The nanobody covered a patch on a DUF1499 domain-containing protein from a Gemmatimonadota bacterium, made up of a helical face, a short loop and a neighbouring strand. All structures and outcomes here were computed: a score for the predicted interface judged each mutation, and nothing was measured in an assay.

Target sequence: MKGLLRGLTSNRAETDPHSPDPRLRGRTYAISFDQVWNAALALSGGQLPRWSVSSADDGGGIIRARVRARLLDNVDDVRIAVILDENGQTRVDVTSTSLLRKRDLGANARHIHRFLRALDTKLGATQALILDATREAQFSA

Starting nanobody: QVQLQESGGGLVQPGGSLRLSCAASGTTLSKNTMGWYRQAPGKERELVASIAPGGRTSYAESVEGRFTISRDNVKNTLYLQMNSLKPEDTAMYYCRDFDSGSWGQGTQVTVSS

This is the structural model for those sequences.
Amino acid sequence: MKGLLRGLTSNRAETDPHSPDPRLRGRTYAISFDQVWNAALALSGGQLPRWSVSSADDGGGIIRARVRARLLDNVDDVRIAVILDENGQTRVDVTSTSLLRKRDLGANARHIHRFLRALDTKLGATQALILDATREAQFSA
Amino acid sequence: QVQLQESGGGLVQPGGSLRLSCAASGTTLSKNTMGWYRQAPGKERELVASIAPGGRTSYAESVEGRFTISRDNVKNTLYLQMNSLKPEDTAMYYCRDFDSGSWGQGTQVTVSS
């Protein structure tokens, strides 16, 4: 659970179900692994502007992508993990790290937020399909 | 339904070149993210190259500078130009439509020293 984000004072942001920043809690979807994986891969592979995929491990559920700034010569590395959990739900966690700068001025957190919102939209995920990973009874609903 | 058919594989000497093709139907390649994967015997499939709807490309480190992904939107066909081939490039090569998750059946590339 423990990732506290340092986006405004560091070069890295990551998701954590317990994050105090709601943009950075990741996603737990009541949507099949395959649907979530295909959507994540398509978005990170360039359906999001200035994103491109550098590697994809379909068996391990890991995508590596690069995000390039529109107006600056910055490149950020994004790791997307898509995991089928023990309750049959699909967990998505994201880490974004700047390759060339020491302070990202919130860019890495914004990459994560934009990715997760786009993922919700592409999956057609309603509020009922996005679960709170911190609740022990969420799978019984 | 999405159908993907690869062709152009074969046997080639080290240092040689091949061009793979992937003819697509049931999908519009220019609107999708597309990729080439390869799988050597006993290994997992690995992403080799991808191309986004806007034309941005990306490559695995092992092939960067040697392979080029492209597409012909009129023919709805994806390509992989493979130059300076090495024995370690020997694999079954697969086309993938990232949006649908569809795979082609593959085409064999064998680089024999």
């Amino acid at each position: 659970m423990k990732g506290l984000l340092r986006g405004l004072t560091s070069n890295r942001a990551e998701t954590d179900p317990h994050s105090p920043d709601p943009r950075l809690r990741g996603r737990t979807y009541a949507i099949s692994f395959d649907q979530v994986w295909n959507a994540a891969l398509a978005l990170s592979g360039g359906q999001l502007p200035r994103w491109s995929v550098s590697s994809a491990d379909d068996g391990g559920g890991i995508i590596r992508a690069r995000v390039r700034a529109r107006l600056l010569d910055n490149v950020d590395d994004v790791r997307i993990a898509v995991i089928l959990d023990e309750n049959g739900q699909t967990r998505v966690d994201v880490t974004s790290t700047s390759l060339l700068r020491k302070r990202d001025l919130g860019a890495n957190a914004r990459h994560i937020h934009r990715f997760l919102r786009a993922l919700d939209t592409k999956l057609g995920a309603t509020q009922a399909l996005i679960l709170d990973a911190t609740r022990e009874a969420q799978f019984s609903a | 339904q999405v159908q993907l058919q690869e062709s152009g594989g074969g046997l080639v000497q080290p240092g040689g070149s091949l061009r793979l093709s992937c003819a697509a139907s049931g999908t519009t390649l220019s609107k999708n993210t597309m990729g080439w994967y390869r799988q050597a015997p006993g290994k997992e499939r690995e992403l080799v190259a991808s191309i986004a709807p806007g034309g941005r490309t990306s490559y695995a480190e092992s092939v960067e500078g040697r392979f080029t992904i492209s597409r012909d939107n009129v023919k709805n066909t994806l390509y992989l130009q493979m130059n300076s081939l090495k024995p370690e490039d020997t694999a079954m090569y697969y086309c993938r439509d990232f949006d649908s998750g569809s795979w082609g059946q593959g085409t064999q590339v064998t680089v024999s020293s």

Numbering is sequential along each chain, not by an antibody scheme. In the starting model, CDR1 and CDR3 met the target's helix around N38, L41, A42 and G45, and CDR3 also reached its Q47, D58 and K122. CDR2 lay against target loop residues G46 and Q47 and, with the framework, met the strand around V53.

## Step 1: D99S/G101L

D99S/G101L, in CDR3, was predicted to weaken binding greatly. Binder D99 had made a hydrogen bond to target Q47 and a salt bridge to K122, while G101 only grazed target N38. The variant could not be placed confidently. Losing the charge pair was a plausible cause, but so was leucine's bulk.

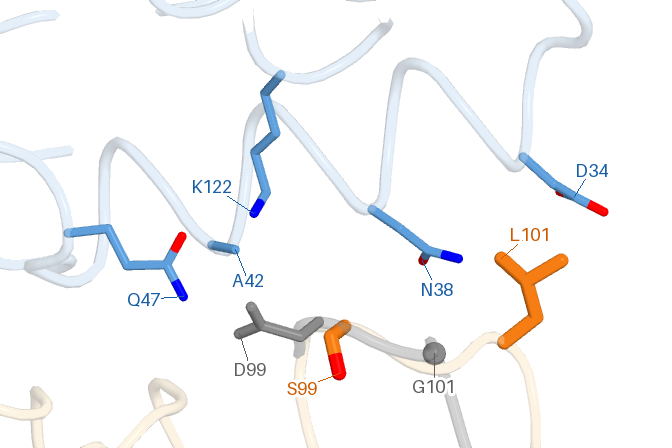
D99S/G101L laid onto the earlier pose near target N38, Q47 and K122, with old side chains gray, new ones orange and target residues blue. Dashes in these pictures mark polar contacts in a single prediction; some don't hold up in repeat predictions, and the text doesn't count them.

## Step 2: S58A/F98W

S58A/F98W was far inferior to the starting design by the score. In CDR2, S58 had hydrogen-bonded to the backbone of target V53; in CDR3, F98 had rested on target L41 and A42. No reliable pose emerged, and either the missing hydroxyl or the larger ring could have been responsible.

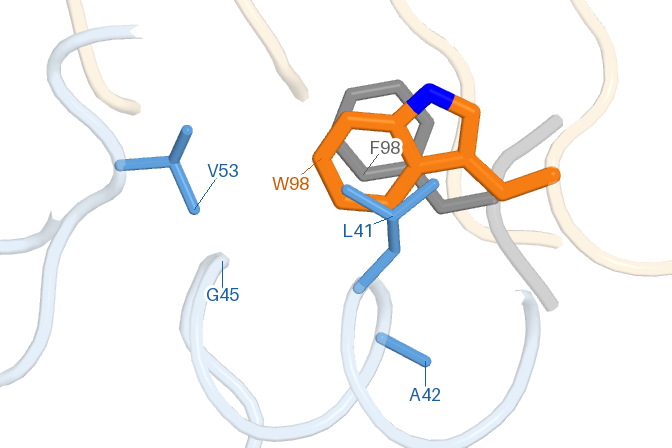
F98W beside target L41, A42, G45 and V53.

## Step 3: T33V/R56D

T33V/R56D was predicted to boost binding greatly and became the running best. At CDR1 position 33, valine gave up threonine's hydrogen bond to the backbone of target A42, kept the packing against A42 and G45, and added G46. In CDR2, R56 had brushed target R50 and W51, whereas D56 brushed R68. An acid may suit those target arginines better, though neither mutation was isolated here.

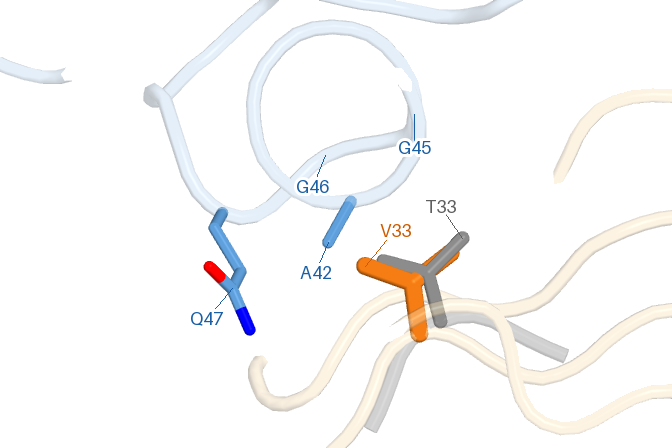
T33V beside target A42, G45, G46 and Q47.

## Step 4: R96Y

R96Y, in CDR3, was predicted to diminish binding sharply. The arginine had formed a salt bridge with target D58, and with tyrosine the nanobody's placement became uncertain. A rigid, neutral ring probably could not replace a long, charged side chain.

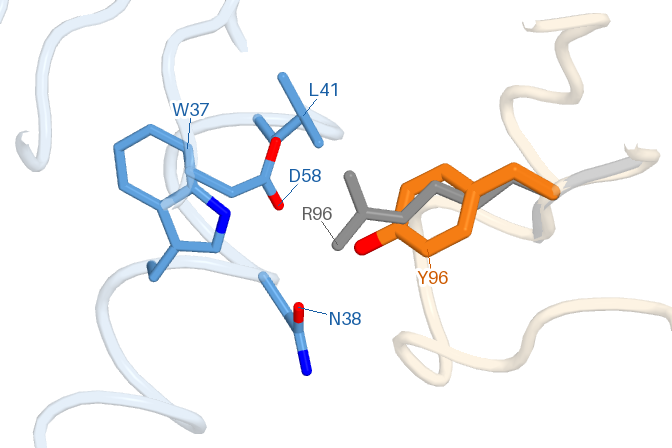
R96Y laid onto the earlier pose, near target W37, N38, L41 and D58.

## Step 5: V33I

By the score, V33I was far inferior to the running best. Binder V33 had nestled against target A42, G45 and G46, but isoleucine left no dependable pose. So large an effect from one extra carbon suggested little spare room at the end of the helix.

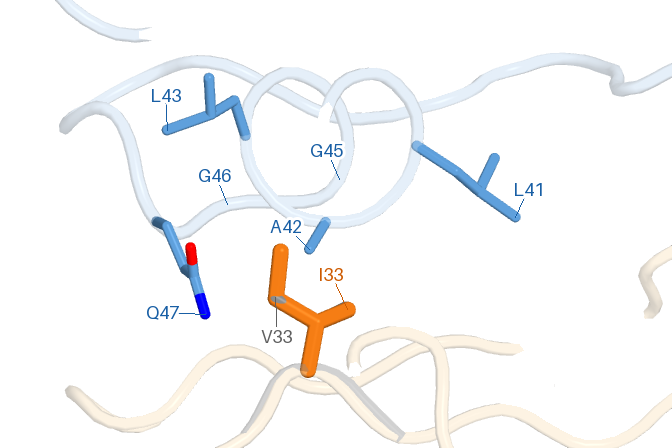
V33I laid onto the earlier pose, near target A42, G45 and G46.

## Step 6: D56Y/S58G

The CDR2 pair D56Y/S58G was predicted to weaken binding substantially. Binder Y56 leaned on target R50, replacing aspartate's faint contact with R68, while G58 skimmed target S52 and V53 as serine had. These contacts did not explain the loss; removing a negative charge or loosening the backbone might have.

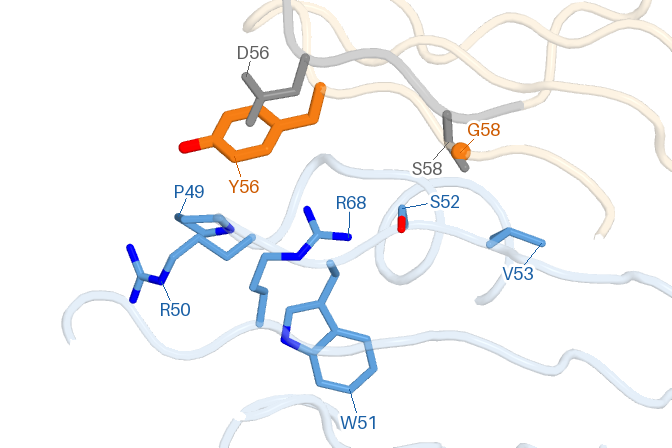
D56Y/S58G beside target R50, S52, V53 and R68.

## Step 7: A52G/D56Y

A52G/D56Y, also in CDR2, was inferior by the score. Binder A52 had packed against target G46, whereas glycine hardly reached G45 and G46. Binder P53 picked up the G46 contact, and Y56 lay against target R50 and R68. Both variants carrying Y56 had now lost ground, hinting that charge mattered more than packing there.

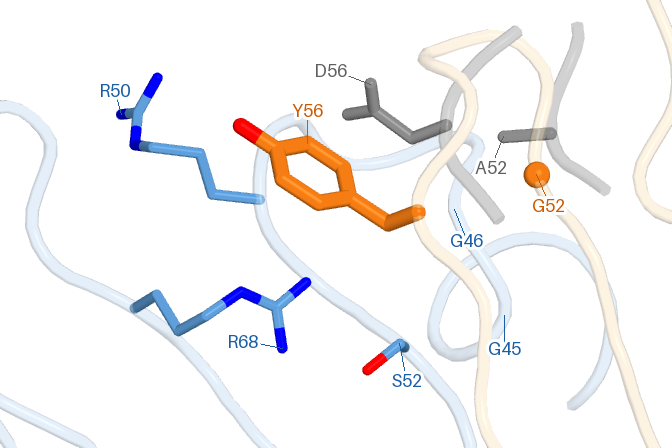
A52G/D56Y beside target G45, G46, R50 and R68.

## Step 8: S50Y/R96I

S50Y/R96I was predicted to diminish binding severely. In CDR2, S50 had made no consistent target contact, while CDR3's R96 had paired with target D58. The variant had no trustworthy pose. Replacing R96 had already been costly alone, so the tyrosine's own effect remained unknown.

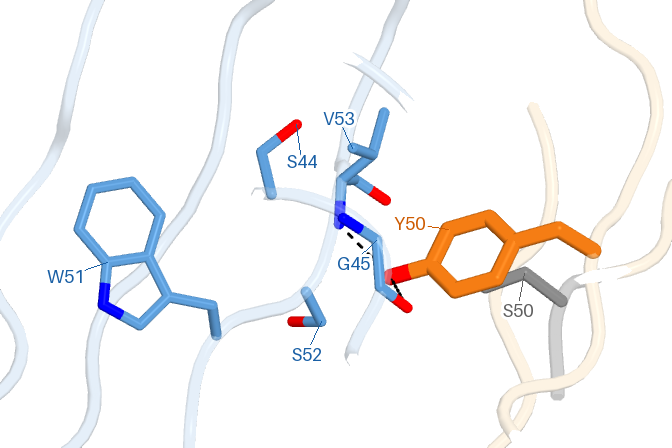
S50Y beside target G45, W51, S52 and V53.

## Step 9: V33T/A52G

V33T/A52G was predicted to strengthen binding and became the running best, with D56 retained. The restored T33 hydrogen-bonded to target Q47 and the backbone of A42, and packed against both and G45. Binder G52 made only glancing contact, but binder S50 gained a hydrogen bond to the backbone of target G45, and S58 settled against target S52 and V53. Removing alanine's methyl may have let these small polar residues seat more closely.

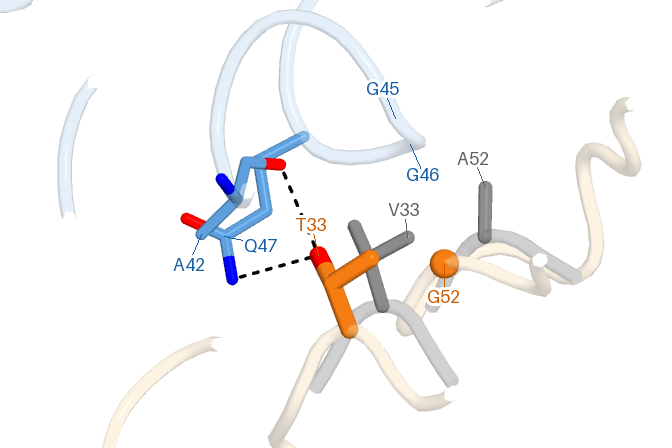
V33T/A52G beside target A42, G45, G46 and Q47.

## Step 10: G54E

G54E, in CDR2, was superior by the score and was carried forward. Neither glycine nor glutamate made a lasting target contact, and binder T33 lost its packing on target Q47 while keeping the hydrogen bond. The contacts therefore left the gain unexplained; longer-range attraction or a changed loop shape was possible.

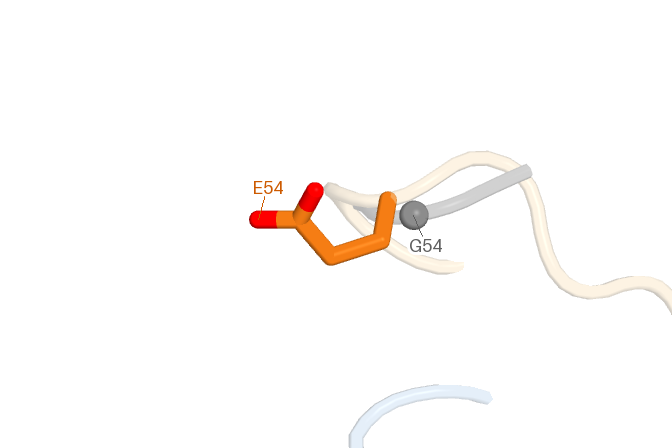
G54E, with no target residue close enough to be drawn.

## Step 11: N32Y/G52I

N32Y/G52I was predicted to weaken binding greatly. In CDR1, N32 had lightly touched target Q47, as binder G52 had touched target G45 and G46. With both enlarged, the model found no convincing arrangement, perhaps because the target's loop left too little space.

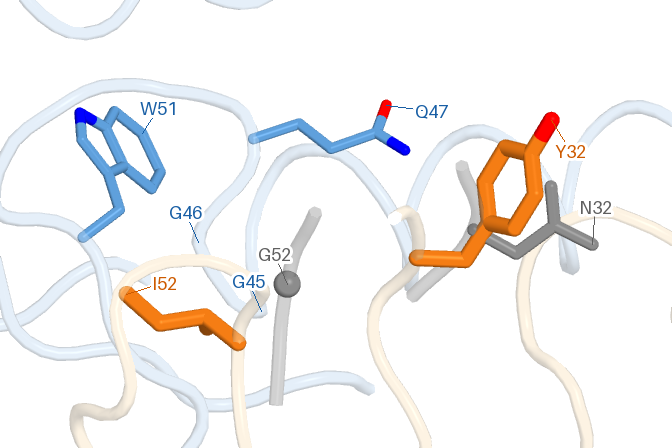
N32Y/G52I beside target G45, G46, Q47 and W51.

## Step 12: T33V

On its own, T33V was far inferior by the score. Valine packed against target A42, G45 and G46 but could form neither of threonine's hydrogen bonds. Binder S50 also lost its bond to target G45, and binder L47 and S58 lost their packing on target A56 and S52, respectively.

The same mutation had been part of the gain in step 3. Either R56D drove that gain, or valine suited only the earlier setting, which still had alanine at binder position 52.

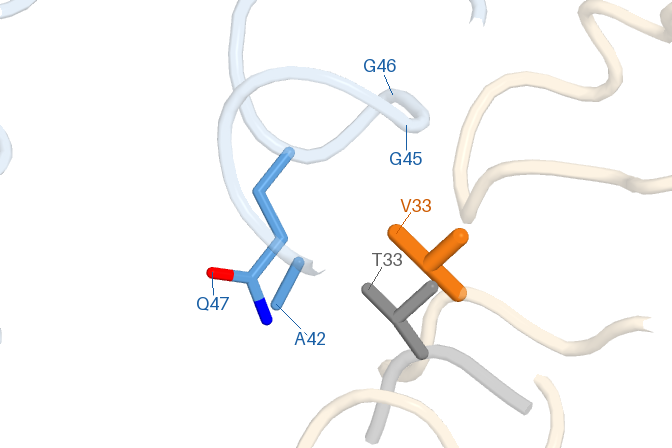
T33V with target A42, G45, G46 and Q47.

## Step 13: T33N/G52S

T33N/G52S was predicted to diminish binding steeply. Binder T33 had bonded to target A42 and Q47, with G52 just touching G45 and G46, and the variant could not be positioned reliably. Polarity alone seemed insufficient: asparagine has a different shape from threonine, and serine takes more room than glycine.

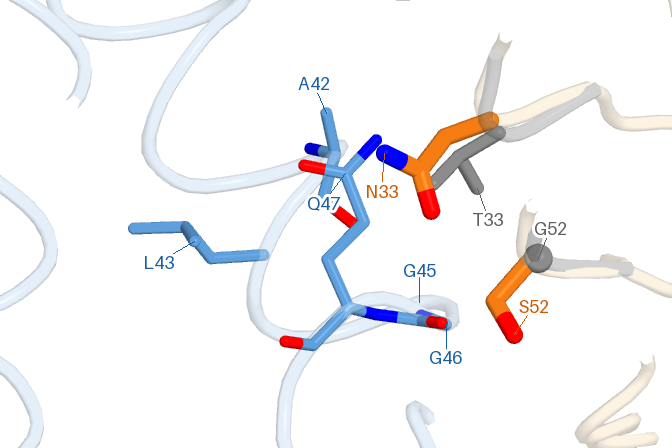
T33N/G52S laid onto the earlier pose, near target A42, G45, G46 and Q47.

## Step 14: R96S/G101T

The score rated R96S/G101T, in CDR3, far inferior. In the running best, R96 hydrogen-bonded to target N38, which G101 only grazed. The new pose was uncertain. Serine was probably too short to reach N38, although threonine may have added crowding.

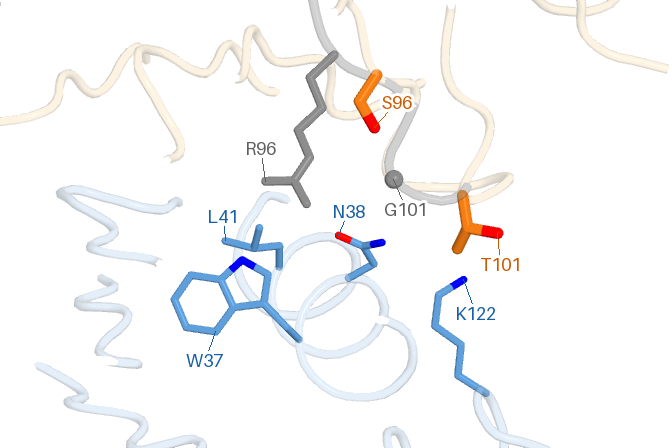
R96S/G101T beside target W37, N38, L41 and K122.

## Step 15: Y59F/R96L

Y59F/R96L was predicted to weaken binding heavily. In CDR2, Y59 had made only marginal contact with target V53 and S54, while binder R96 had bonded to target N38. No credible pose resulted. Leucine, whose side chain cannot make that bond, was the likelier cause, though the mutations were not separated.

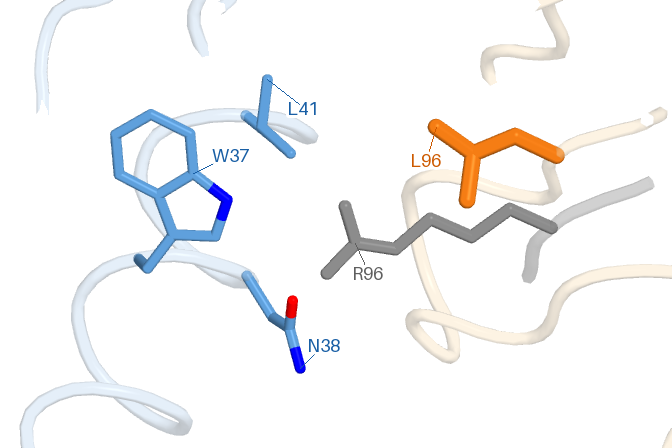
R96L beside target W37, N38 and L41.

## The resulting design

The overall best came from step 10. It differed from the start by A52G/G54E/R56D and was far superior to it by the score, with a confidently predicted interface.

Final nanobody: QVQLQESGGGLVQPGGSLRLSCAASGTTLSKNTMGWYRQAPGKERELVASIGPEGDTSYAESVEGRFTISRDNVKNTLYLQMNSLKPEDTAMYYCRDFDSGSWGQGTQVTVSS

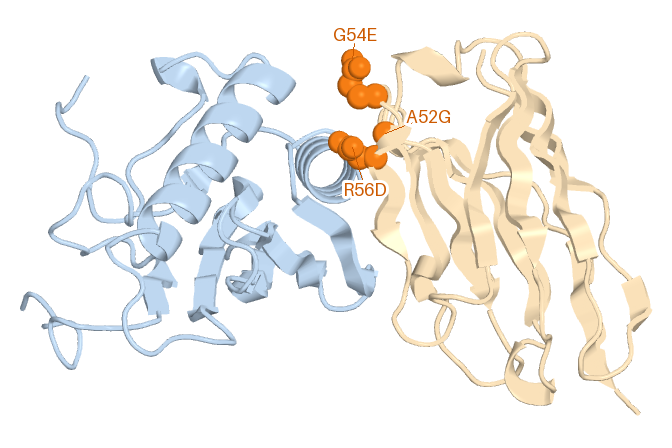
The final complex, with the target pale blue, the binder pale orange and side chains that differ from the start as orange spheres.

Against this target, the predictions favored small binder residues where the helix meets the loop: threonine at 33 bonding to target A42 and Q47, serine at 50 bonding to target G45, and glycine at 52 in combination with that threonine. Binder P53 rested on target Q47, while binder L47 and S58 held the strand around V53 through nonpolar packing and a backbone hydrogen bond. Acidic residues were favored at binder positions 54 and 56 despite little direct contact, though only G54E was tested alone.

In CDR3, the favored design kept arginine at 96 for target N38, phenylalanine at 98 over L41 and A42, and aspartate at 99 for Q47 and K122, with the evidence for the last two coming from paired mutations. Above all, the predictions argued against replacing binder R96, adding bulk at binder positions 33 or 52, and removing the hydroxyl of T33 once G52 was in place.